Student: The target is an antibiotic biosynthesis monooxygenase from Saccharopolyspora: MRGIDEVVPGIERPGLVRYRLRGSIVAPDQRPANLVAVRTVDTDGHDAARHLVTDVHDRIAGPPLPQGLVAAHFHISTDGTRVLLYEEWTDAESATTSTHHTEPLTPSNLYHLHRSLTRVS

The starting binder is a nanobody, numbered sequentially along its chain: QVQLVESVGGLVQPGDSLRLSCAASGPIYVNGAMAWFRQVPGKEREFVSHIDSEDETTYADSVEGRFTISRDSAKRTVYLQMNTLAPEDTAAYYCAAAKLDVDDPPDEDSYPSWGQGTLVTVSS

Structure prediction before any mutation:
Amino acid sequence: MRGIDEVVPGIERPGLVRYRLRGSIVAPDQRPANLVAVRTVDTDGHDAARHLVTDVHDRIAGPPLPQGLVAAHFHISTDGTRVLLYEEWTDAESATTSTHHTEPLTPSNLYHLHRSLTRVS
Amino acid sequence: QVQLVESVGGLVQPGDSLRLSCAASGPIYVNGAMAWFRQVPGKEREFVSHIDSEDETTYADSVEGRFTISRDSAKRTVYLQMNTLAPEDTAAYYCAAAKLDVDDPPDEDSYPSWGQGTLVTVSS
């Protein structure tokens, strides 16, 4: 997944935050994701953003990897003032149990993925 | 740390092509910057090419236009396609990786993980 543009809400004038992907953690078992968590935090410049991403990356990578994590994708805004973590999880309980790994990023949105599944039986 | 395993190099003739691969392994796949460096015996290790997490690439001047770096994330593998090989390309080639994109791709200190190297010999 390349770059994520986040619409920052504003009453009079919505802001557009552009992001670049900096790295990812991908679980080896390739289970389907059923929930996405998007977490963000403002940072004071690009160096602060890089340090934060490094810290959170190392906490999530463990070992062990958080139960139910499918993938985590780390983004820094192009102006270096914001970090976005895009997490893919097998289920909501796993995602909420693991929130300590992502401090100080706060949840912005949690989305259940409703998927069309083709069963092979 | 990510473990990196390069493909076997080879002995080739001037003008030949060769493709190197570097597979990353470990219980968790972490994906950031990956790079190729090379070292001629008796000389300093030198930067060859780099690919970042968004597949943007950089090249040393000496190889630009002849070498291509690419990545297959599903296979956890980075490749170096080396075309129009010349005797001055003879070196041990090393794969390197960082968990996140790096600020200075040509600086070998940017990469905490390294393969053991593979020899490419271009004869005359």

All structures and effects on binding here are computed rather than measured.

Would p.Tyr29Pro/p.Val30Thr/p.Ser53Asp be expected to raise or lower the nanobody's binding?

Tutor: Lower it, most likely, and by a lot. In the starting design, our baseline, binder Tyr29 pairs backbone to backbone with target Val26, and binder Ser53 hydrogen-bonds to the backbone of target Leu21. The candidate cannot be placed reliably. Proline lacks an amide hydrogen and may disrupt that pairing, though the three substitutions aren't separated.

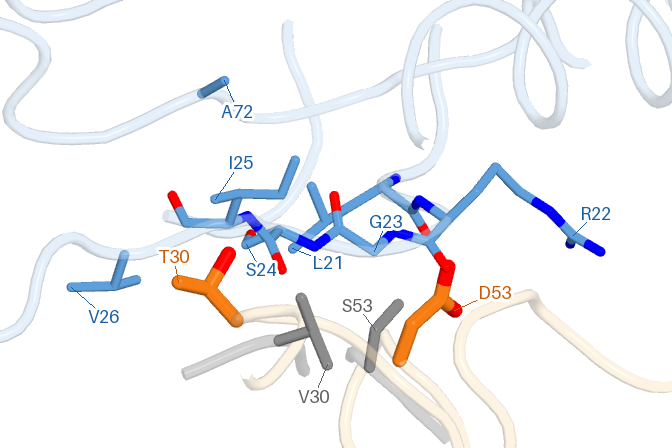
Substitutions p.Ser53Asp/p.Val30Thr are laid onto the baseline pose, with old side chains gray, new ones orange, and target residues, including Leu21 through Val26, blue. The close-ups each come from a single predicted structure, whose polar contacts are dashed; the text counts only contacts that most of the models share.

Student: Where does p.Ser53Ala/p.Glu56Asp belong in the predictions: stronger binder, weaker binder, or no change?

Tutor: Stronger binder, by prediction, so it becomes the baseline. In CDR2, Ala53 gives up serine's hydrogen bond but rests against target Arg22 as well as Leu21. Binder Asp56 keeps the salt bridge to target Arg20. A small nonpolar group may suit this target strand, but either substitution could be responsible.

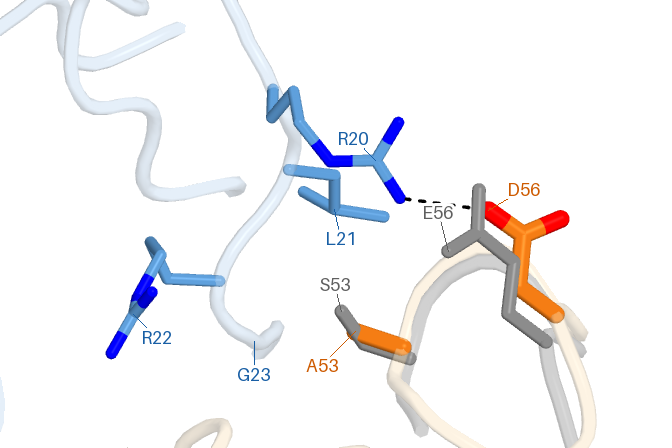
Substitutions p.Ser53Ala/p.Glu56Asp appear with target Arg20, Leu21, Arg22 and Gly23.

Student: If the binder carried p.Ile28Leu/p.Tyr29Met/p.Gly32Ser, would its predicted binding get stronger?

Tutor: No, it is predicted to weaken sharply. In the baseline's CDR1, Ile28 lies against target Ala61 and Leu65, Tyr29 against target Val26, and Gly32 grazes target Arg22 and Gly23. No dependable complex emerges for the candidate, so a poorer fit of the reshaped loop is only a guess.

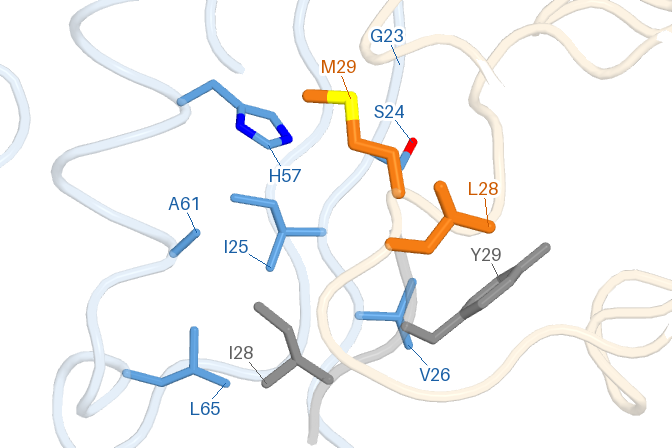
Substitutions p.Tyr29Met/p.Ile28Leu are laid onto the baseline pose beside target Val26, Ala61 and Leu65.

Student: What's the likely effect of p.Glu54Ala/p.Leu100Ala/p.Asp101Trp?

Tutor: Likely a large loss in binding, with no trustworthy pose. Baseline Glu54 forms a salt bridge with target Arg20, while in CDR3, Leu100 meets the target helix at Val53, Thr54 and His57, and Asp101 pairs with the backbone of target Arg22. The alanines remove a charge and a hydrophobic anchor, which could explain the loss whatever tryptophan does.

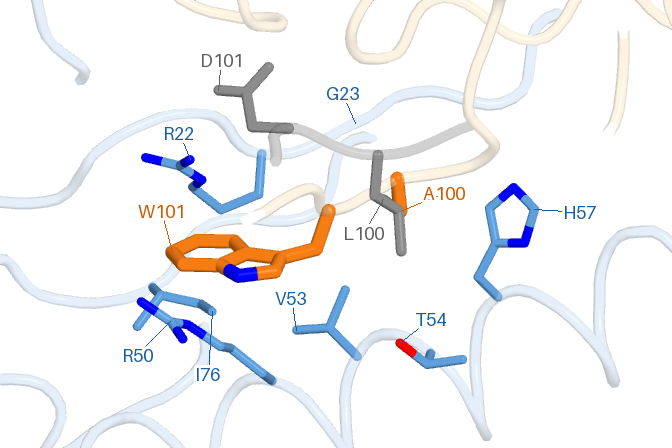
Substitutions p.Leu100Ala/p.Asp101Trp are shown with target Arg22, Arg50, Val53, Thr54 and His57.

Student: How would p.Gly32Leu/p.Asp103Glu change the binder's engagement with the target?

Tutor: It greatly weakens predicted engagement, leaving the binder's placement uncertain. Leucine adds bulk where binder Gly32 just brushes the target strand. Glutamate keeps the charge with which binder Asp103 pairs to target Arg50, but reaches farther. Crowding, a changed loop shape or a misplaced charge could each contribute.

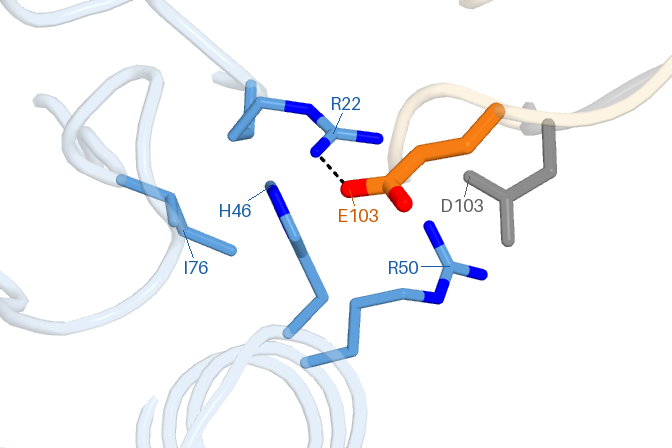
Substitution p.Asp103Glu is drawn with target Arg22, His46, Arg50 and Ile76.

Student: Relative to the baseline, would p.Pro27Gln/p.Asp103Met be expected to raise or lower binding?

Tutor: Lower it, most likely. Binder Met103 still touches target Arg50 but cannot form aspartate's salt bridge. Binder Gln27, like proline, only skims target Pro28. The missing charge pair seems the likelier cause, and a new hydrogen bond from binder Arg76 to the backbone of target Ala27 doesn't rescue the candidate.

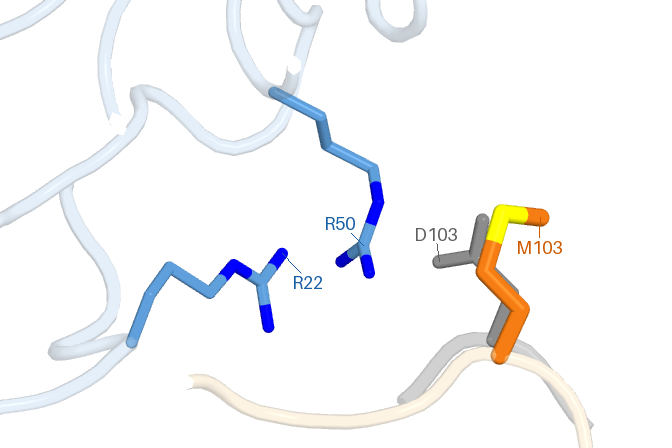
Substitution p.Asp103Met appears beside target Arg22 and Arg50.

Student: Is p.Ile28Val/p.Asn31Ile/p.Asp101Pro predicted to give a stronger binder, a weaker binder, or no change?

Tutor: A much weaker binder is predicted, without a settled pose. Baseline Ile28 touches target Ala61 and Leu65, while binder Asn31 and Asp101 make backbone hydrogen bonds with target Ser24 and Arg22, respectively. Proline restricts backbone geometry and may distort CDR3, but this candidate alone cannot assign blame.

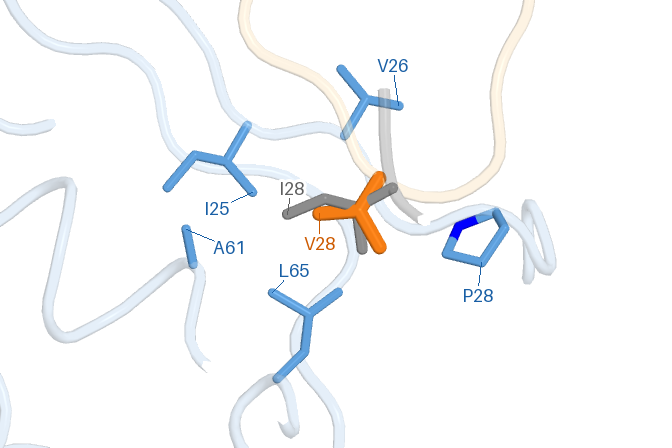
Substitution p.Ile28Val is shown with target Val26, Pro28, Ala61 and Leu65.

Student: Would modelled binding get stronger with p.Ile28Val/p.Asp55Gly/p.Asp101Trp?

Tutor: Yes, it is expected to, and all three enter the baseline. Binder Trp101 loses the backbone bond to target Arg22 but spreads across Arg22, Arg50 and Val53, while binder Asp103 stops packing against that Arg50. A broad aromatic ring suits arginine and valine side chains, making it a plausible, unproven source of the gain. Binder Val28 keeps target Leu65 but loses Ala61, binder Asn31 now presses on target Ser24, and binder position 55 makes no lasting contact either way.

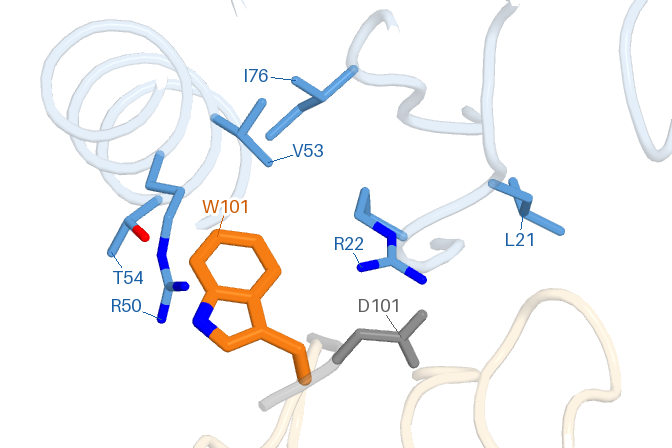
Substitution p.Asp101Trp is drawn among target Arg22, Arg50, Val53 and Ile76.

Student: What is p.Tyr29Phe/p.Gly32Arg/p.Leu100Phe likely to do?

Tutor: It likely causes a large loss in binding. Binder Phe29 abandons tyrosine's pairing with target Val26 and lies against Gly23, Ser24 and His57 instead. Binder Phe100 lacks leucine's contact with target Val53, and binder Lys99 comes off target His57. Binder Arg32 finds no stable partner. Both the strand and helix contacts appear disturbed.

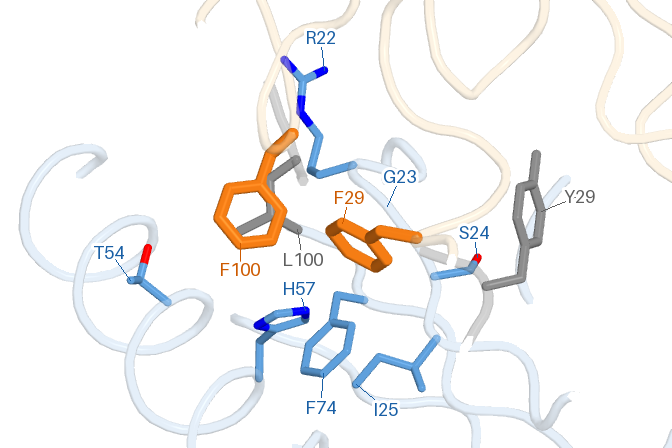
Substitutions p.Leu100Phe/p.Tyr29Phe appear with target Gly23, Ser24, Thr54 and His57.

Student: How would engagement change with p.Gly26Trp/p.Gly55Glu/p.Leu100Pro?

Tutor: It weakens severely in the prediction, and the binder shifts. Of leucine's helix contacts, binder Pro100 keeps only target His57. Binder Asp52 loses a salt bridge to target Arg20, and binder Ala53 leaves target Leu21. Binder Glu55 stays uninvolved, but new contacts do form: binder Trp26 with target Ala27, Pro28 and Gln30, and binder Glu54 with target Arg50. Apparently these cannot replace the central packing.

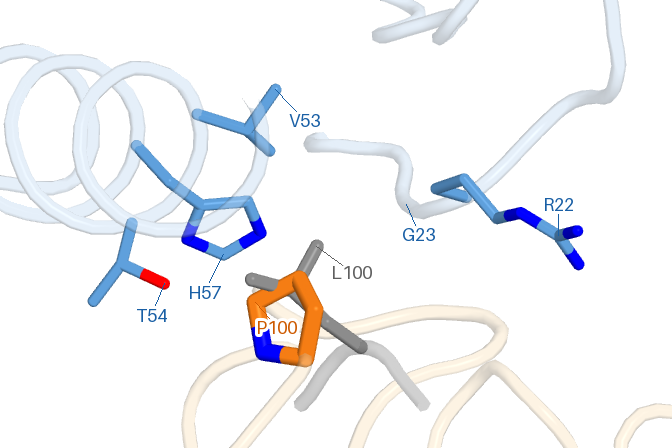
Substitution p.Leu100Pro is shown with target Val53, Thr54 and His57.

Student: Is p.Gly55Val/p.Lys99Met/p.Leu100Tyr predicted to raise or lower binding compared with the baseline?

Tutor: Lower it steeply, most likely, and no credible pose remains. Baseline Lys99 lies along target His57 and forms a salt bridge with target Asp58, which methionine cannot do. Tyrosine may also be too large for the spot binder Leu100 occupies on the same helix.

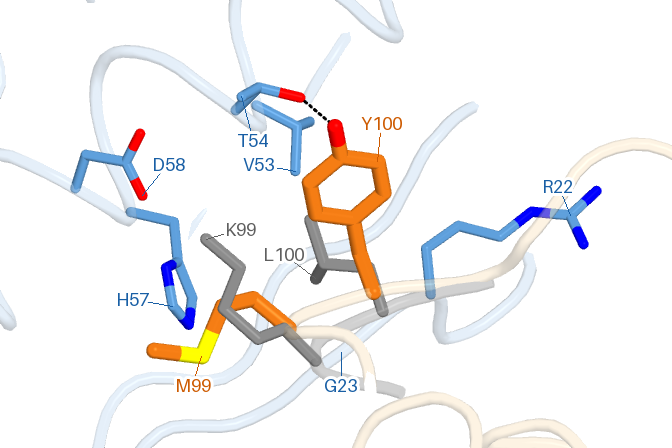
Substitutions p.Leu100Tyr/p.Lys99Met are drawn with target Val53, Thr54, His57 and Asp58.

Student: How would you sort p.Gly32Asp/p.Lys99Tyr/p.Leu100Arg by predicted binding: stronger, weaker, or no change?

Tutor: Far weaker, as modelled. The new contacts can't be read reliably, but the binder again loses the lysine that pairs with target Asp58. It also puts charges in place of its hydrophobic Leu100 and tiny Gly32, and burying those without partners would probably be costly.

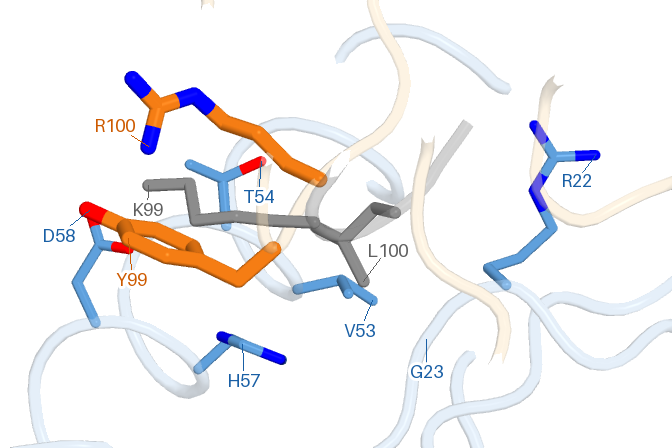
Substitutions p.Leu100Arg/p.Lys99Tyr appear beside target Val53, Thr54, His57 and Asp58.

Student: If the binder carried p.Gly55Ile/p.Asp56Arg/p.Trp101Glu, would it be expected to bind more strongly?

Tutor: No, predicted binding falls a long way, with no convincing placement. Binder Arg56 puts a positive charge where aspartate pairs with target Arg20. Binder Glu101 might seem suited to target Arg22 and Arg50, but it removes the ring covering them and Val53. Either could hurt, as could losing flexibility at binder Gly55.

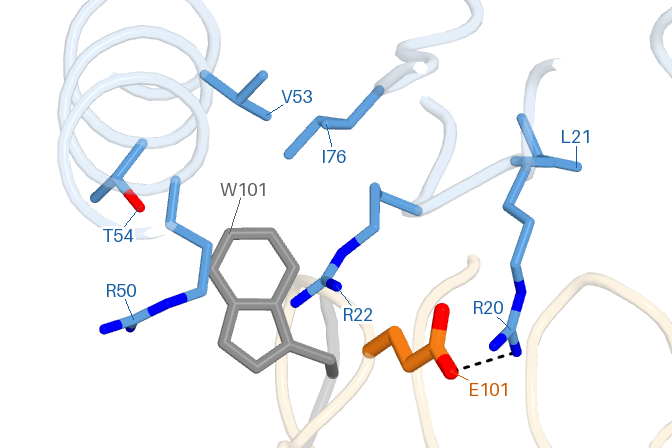
Substitution p.Trp101Glu is shown with target Arg20, Arg22, Arg50 and Val53.

Student: What effect is likely from p.Asp56Glu/p.Leu100Phe/p.Trp101Arg?

Tutor: Likely a major loss in binding. Binder Glu56 keeps the salt bridge to target Arg20, and binder Phe100 keeps the helix contacts while adding target Arg22. Binder Arg101 regains backbone pairing with that Arg22, but leaves target Arg50 and Val53 and comes close to target Arg20. Repulsion between like charges and the missing tryptophan are plausible causes, though phenylalanine may contribute.

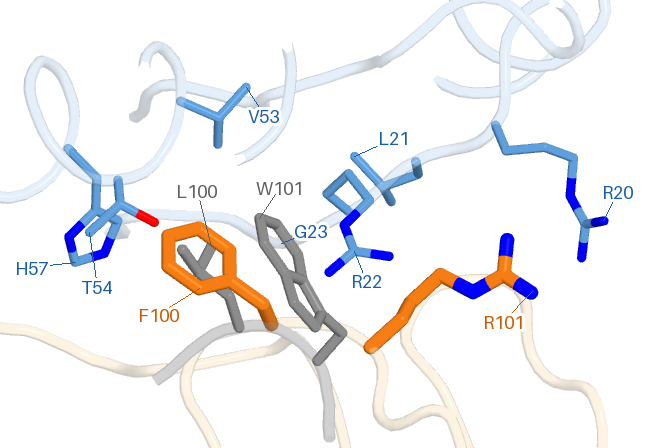
Substitutions p.Leu100Phe/p.Trp101Arg are drawn with target Arg20, Arg22, Val53 and His57.

Student: What would p.Pro27Val/p.Val30Thr do to engagement?

Tutor: It weakens modelled engagement. Binder Val27 brushes target Val26, Ala27 and Leu65 as well as Pro28, and binder Thr30 settles against target Val26, whereas valine only grazes target Ser24 and His57. These contacts don't explain the decline.

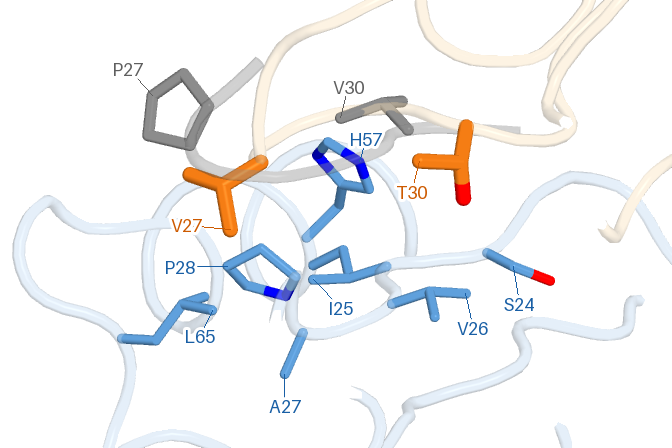
Substitutions p.Val30Thr/p.Pro27Val appear with target Ser24, Val26, Pro28 and Leu65.

Student: Is p.Asn31Ile/p.Met34Thr/p.Asp56Glu expected to raise or lower binding?

Tutor: Raise it, most likely, making this the baseline. Binder Ile31 keeps asparagine's backbone bond and packing with target Ser24. Binder Thr34, like methionine, has no persistent target contact, and binder Glu56 now only skims target Arg20, without the salt bridge. The contacts show no obvious reason for the gain. Isoleucine favors extended backbones and might steady the pairing, but its effect isn't isolated.

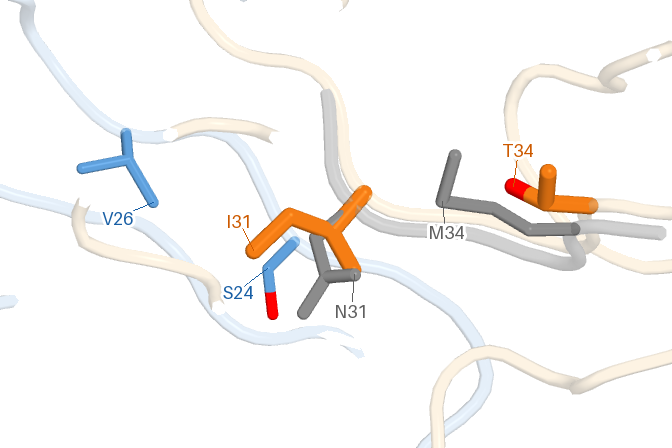
Substitutions p.Asn31Ile/p.Met34Thr are shown with target Ser24 and Val26.

Student: Which bin of expected binding takes p.Pro27Gln/p.Ile31Leu: stronger, weaker, or no change?

Tutor: No real change is predicted, so the baseline stays. Binder Leu31 holds target Ser24 as isoleucine does, and binder Gln27 meets target Pro28 more fully than proline, while binder Glu54 loses its hydrogen bond to target Leu21. Another aliphatic side chain seems acceptable at binder position 31.

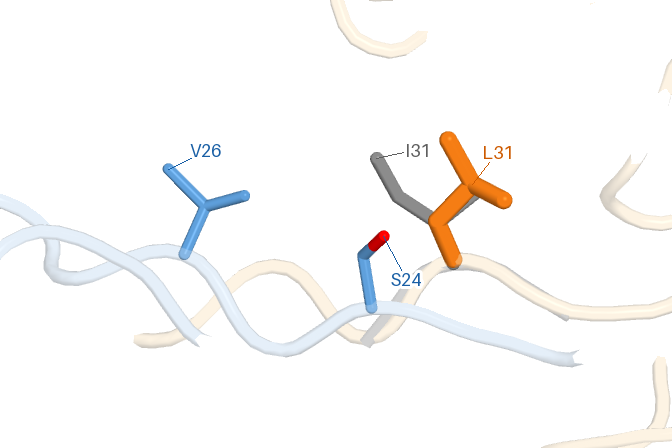
Substitution p.Ile31Leu is drawn beside target Ser24 and Val26.

Student: With p.Pro27Gly/p.Ile31Glu, would predicted binding get stronger?

Tutor: No, it is expected to weaken instead. Binder Glu31 keeps the backbone bond to target Ser24 but loses the packing there, and binder Gly27 makes only glancing contact with target Val26 and Pro28. The lost packing or a floppier loop could be responsible.

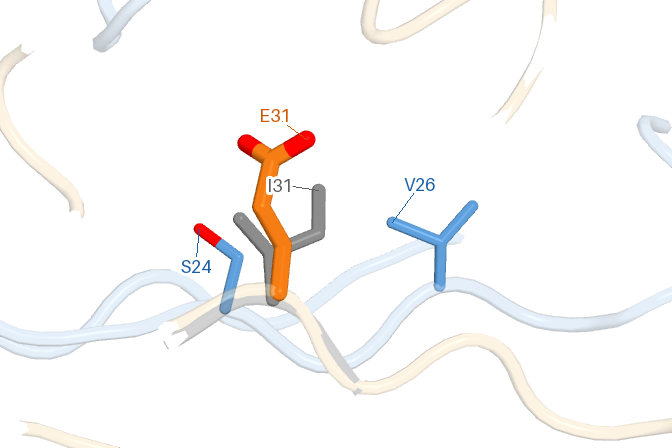
Substitution p.Ile31Glu appears with target Ser24 and Val26.

Student: Which design comes out best overall?

Tutor: The one carrying p.Ile28Val/p.Asn31Ile/p.Met34Thr/p.Ser53Ala/p.Asp55Gly/p.Asp101Trp, with position 56 back at its original glutamate. It is predicted to bind far better than the start, and its interface is modelled with confidence. Its sequence is: QVQLVESVGGLVQPGDSLRLSCAASGPVYVIGATAWFRQVPGKEREFVSHIDAEGETTYADSVEGRFTISRDSAKRTVYLQMNTLAPEDTAAYYCAAAKLWVDDPPDEDSYPSWGQGTLVTVSS

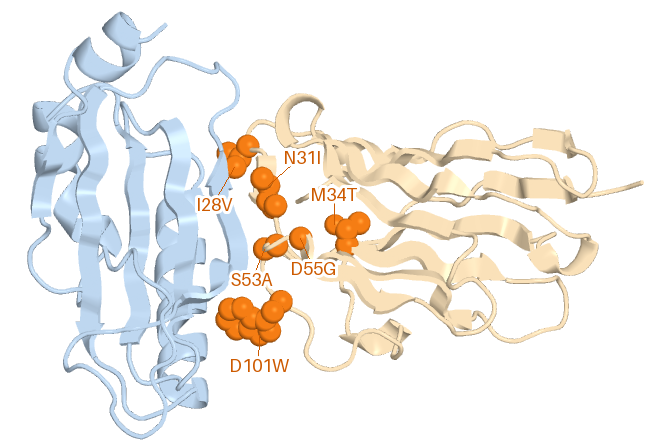
The whole final complex shows the target in pale blue and the binder in pale orange, with side chains that differ from the start as orange spheres.

Student: So what does this target want from a binder?

Tutor: The predictions favor a CDR1 that pairs with the target strand: Tyr29 against target Val26 and an aliphatic residue at 31 against target Ser24, with binder Val28 on target Leu65. In CDR3, they favor Leu100 on target Val53, Thr54 and His57, and a large aromatic, Trp101, across target Arg22, Arg50, Val53 and Ile76. A small Ala53 in CDR2 fits against target Leu21 and Arg22. Complementary charges surround this core: binder Asp52, Glu54 and Asp103 meet target Arg22, Arg20 and Arg50, respectively, and binder Lys99 meets target Asp58.

They disfavor proline at binder positions 29, 100 and 101, replacing Leu100 or Gly32, removing the charges at 54, 99 or 103, and placing arginine near target Arg20. Because every candidate combines substitutions, these preferences are inferences from the overall pattern.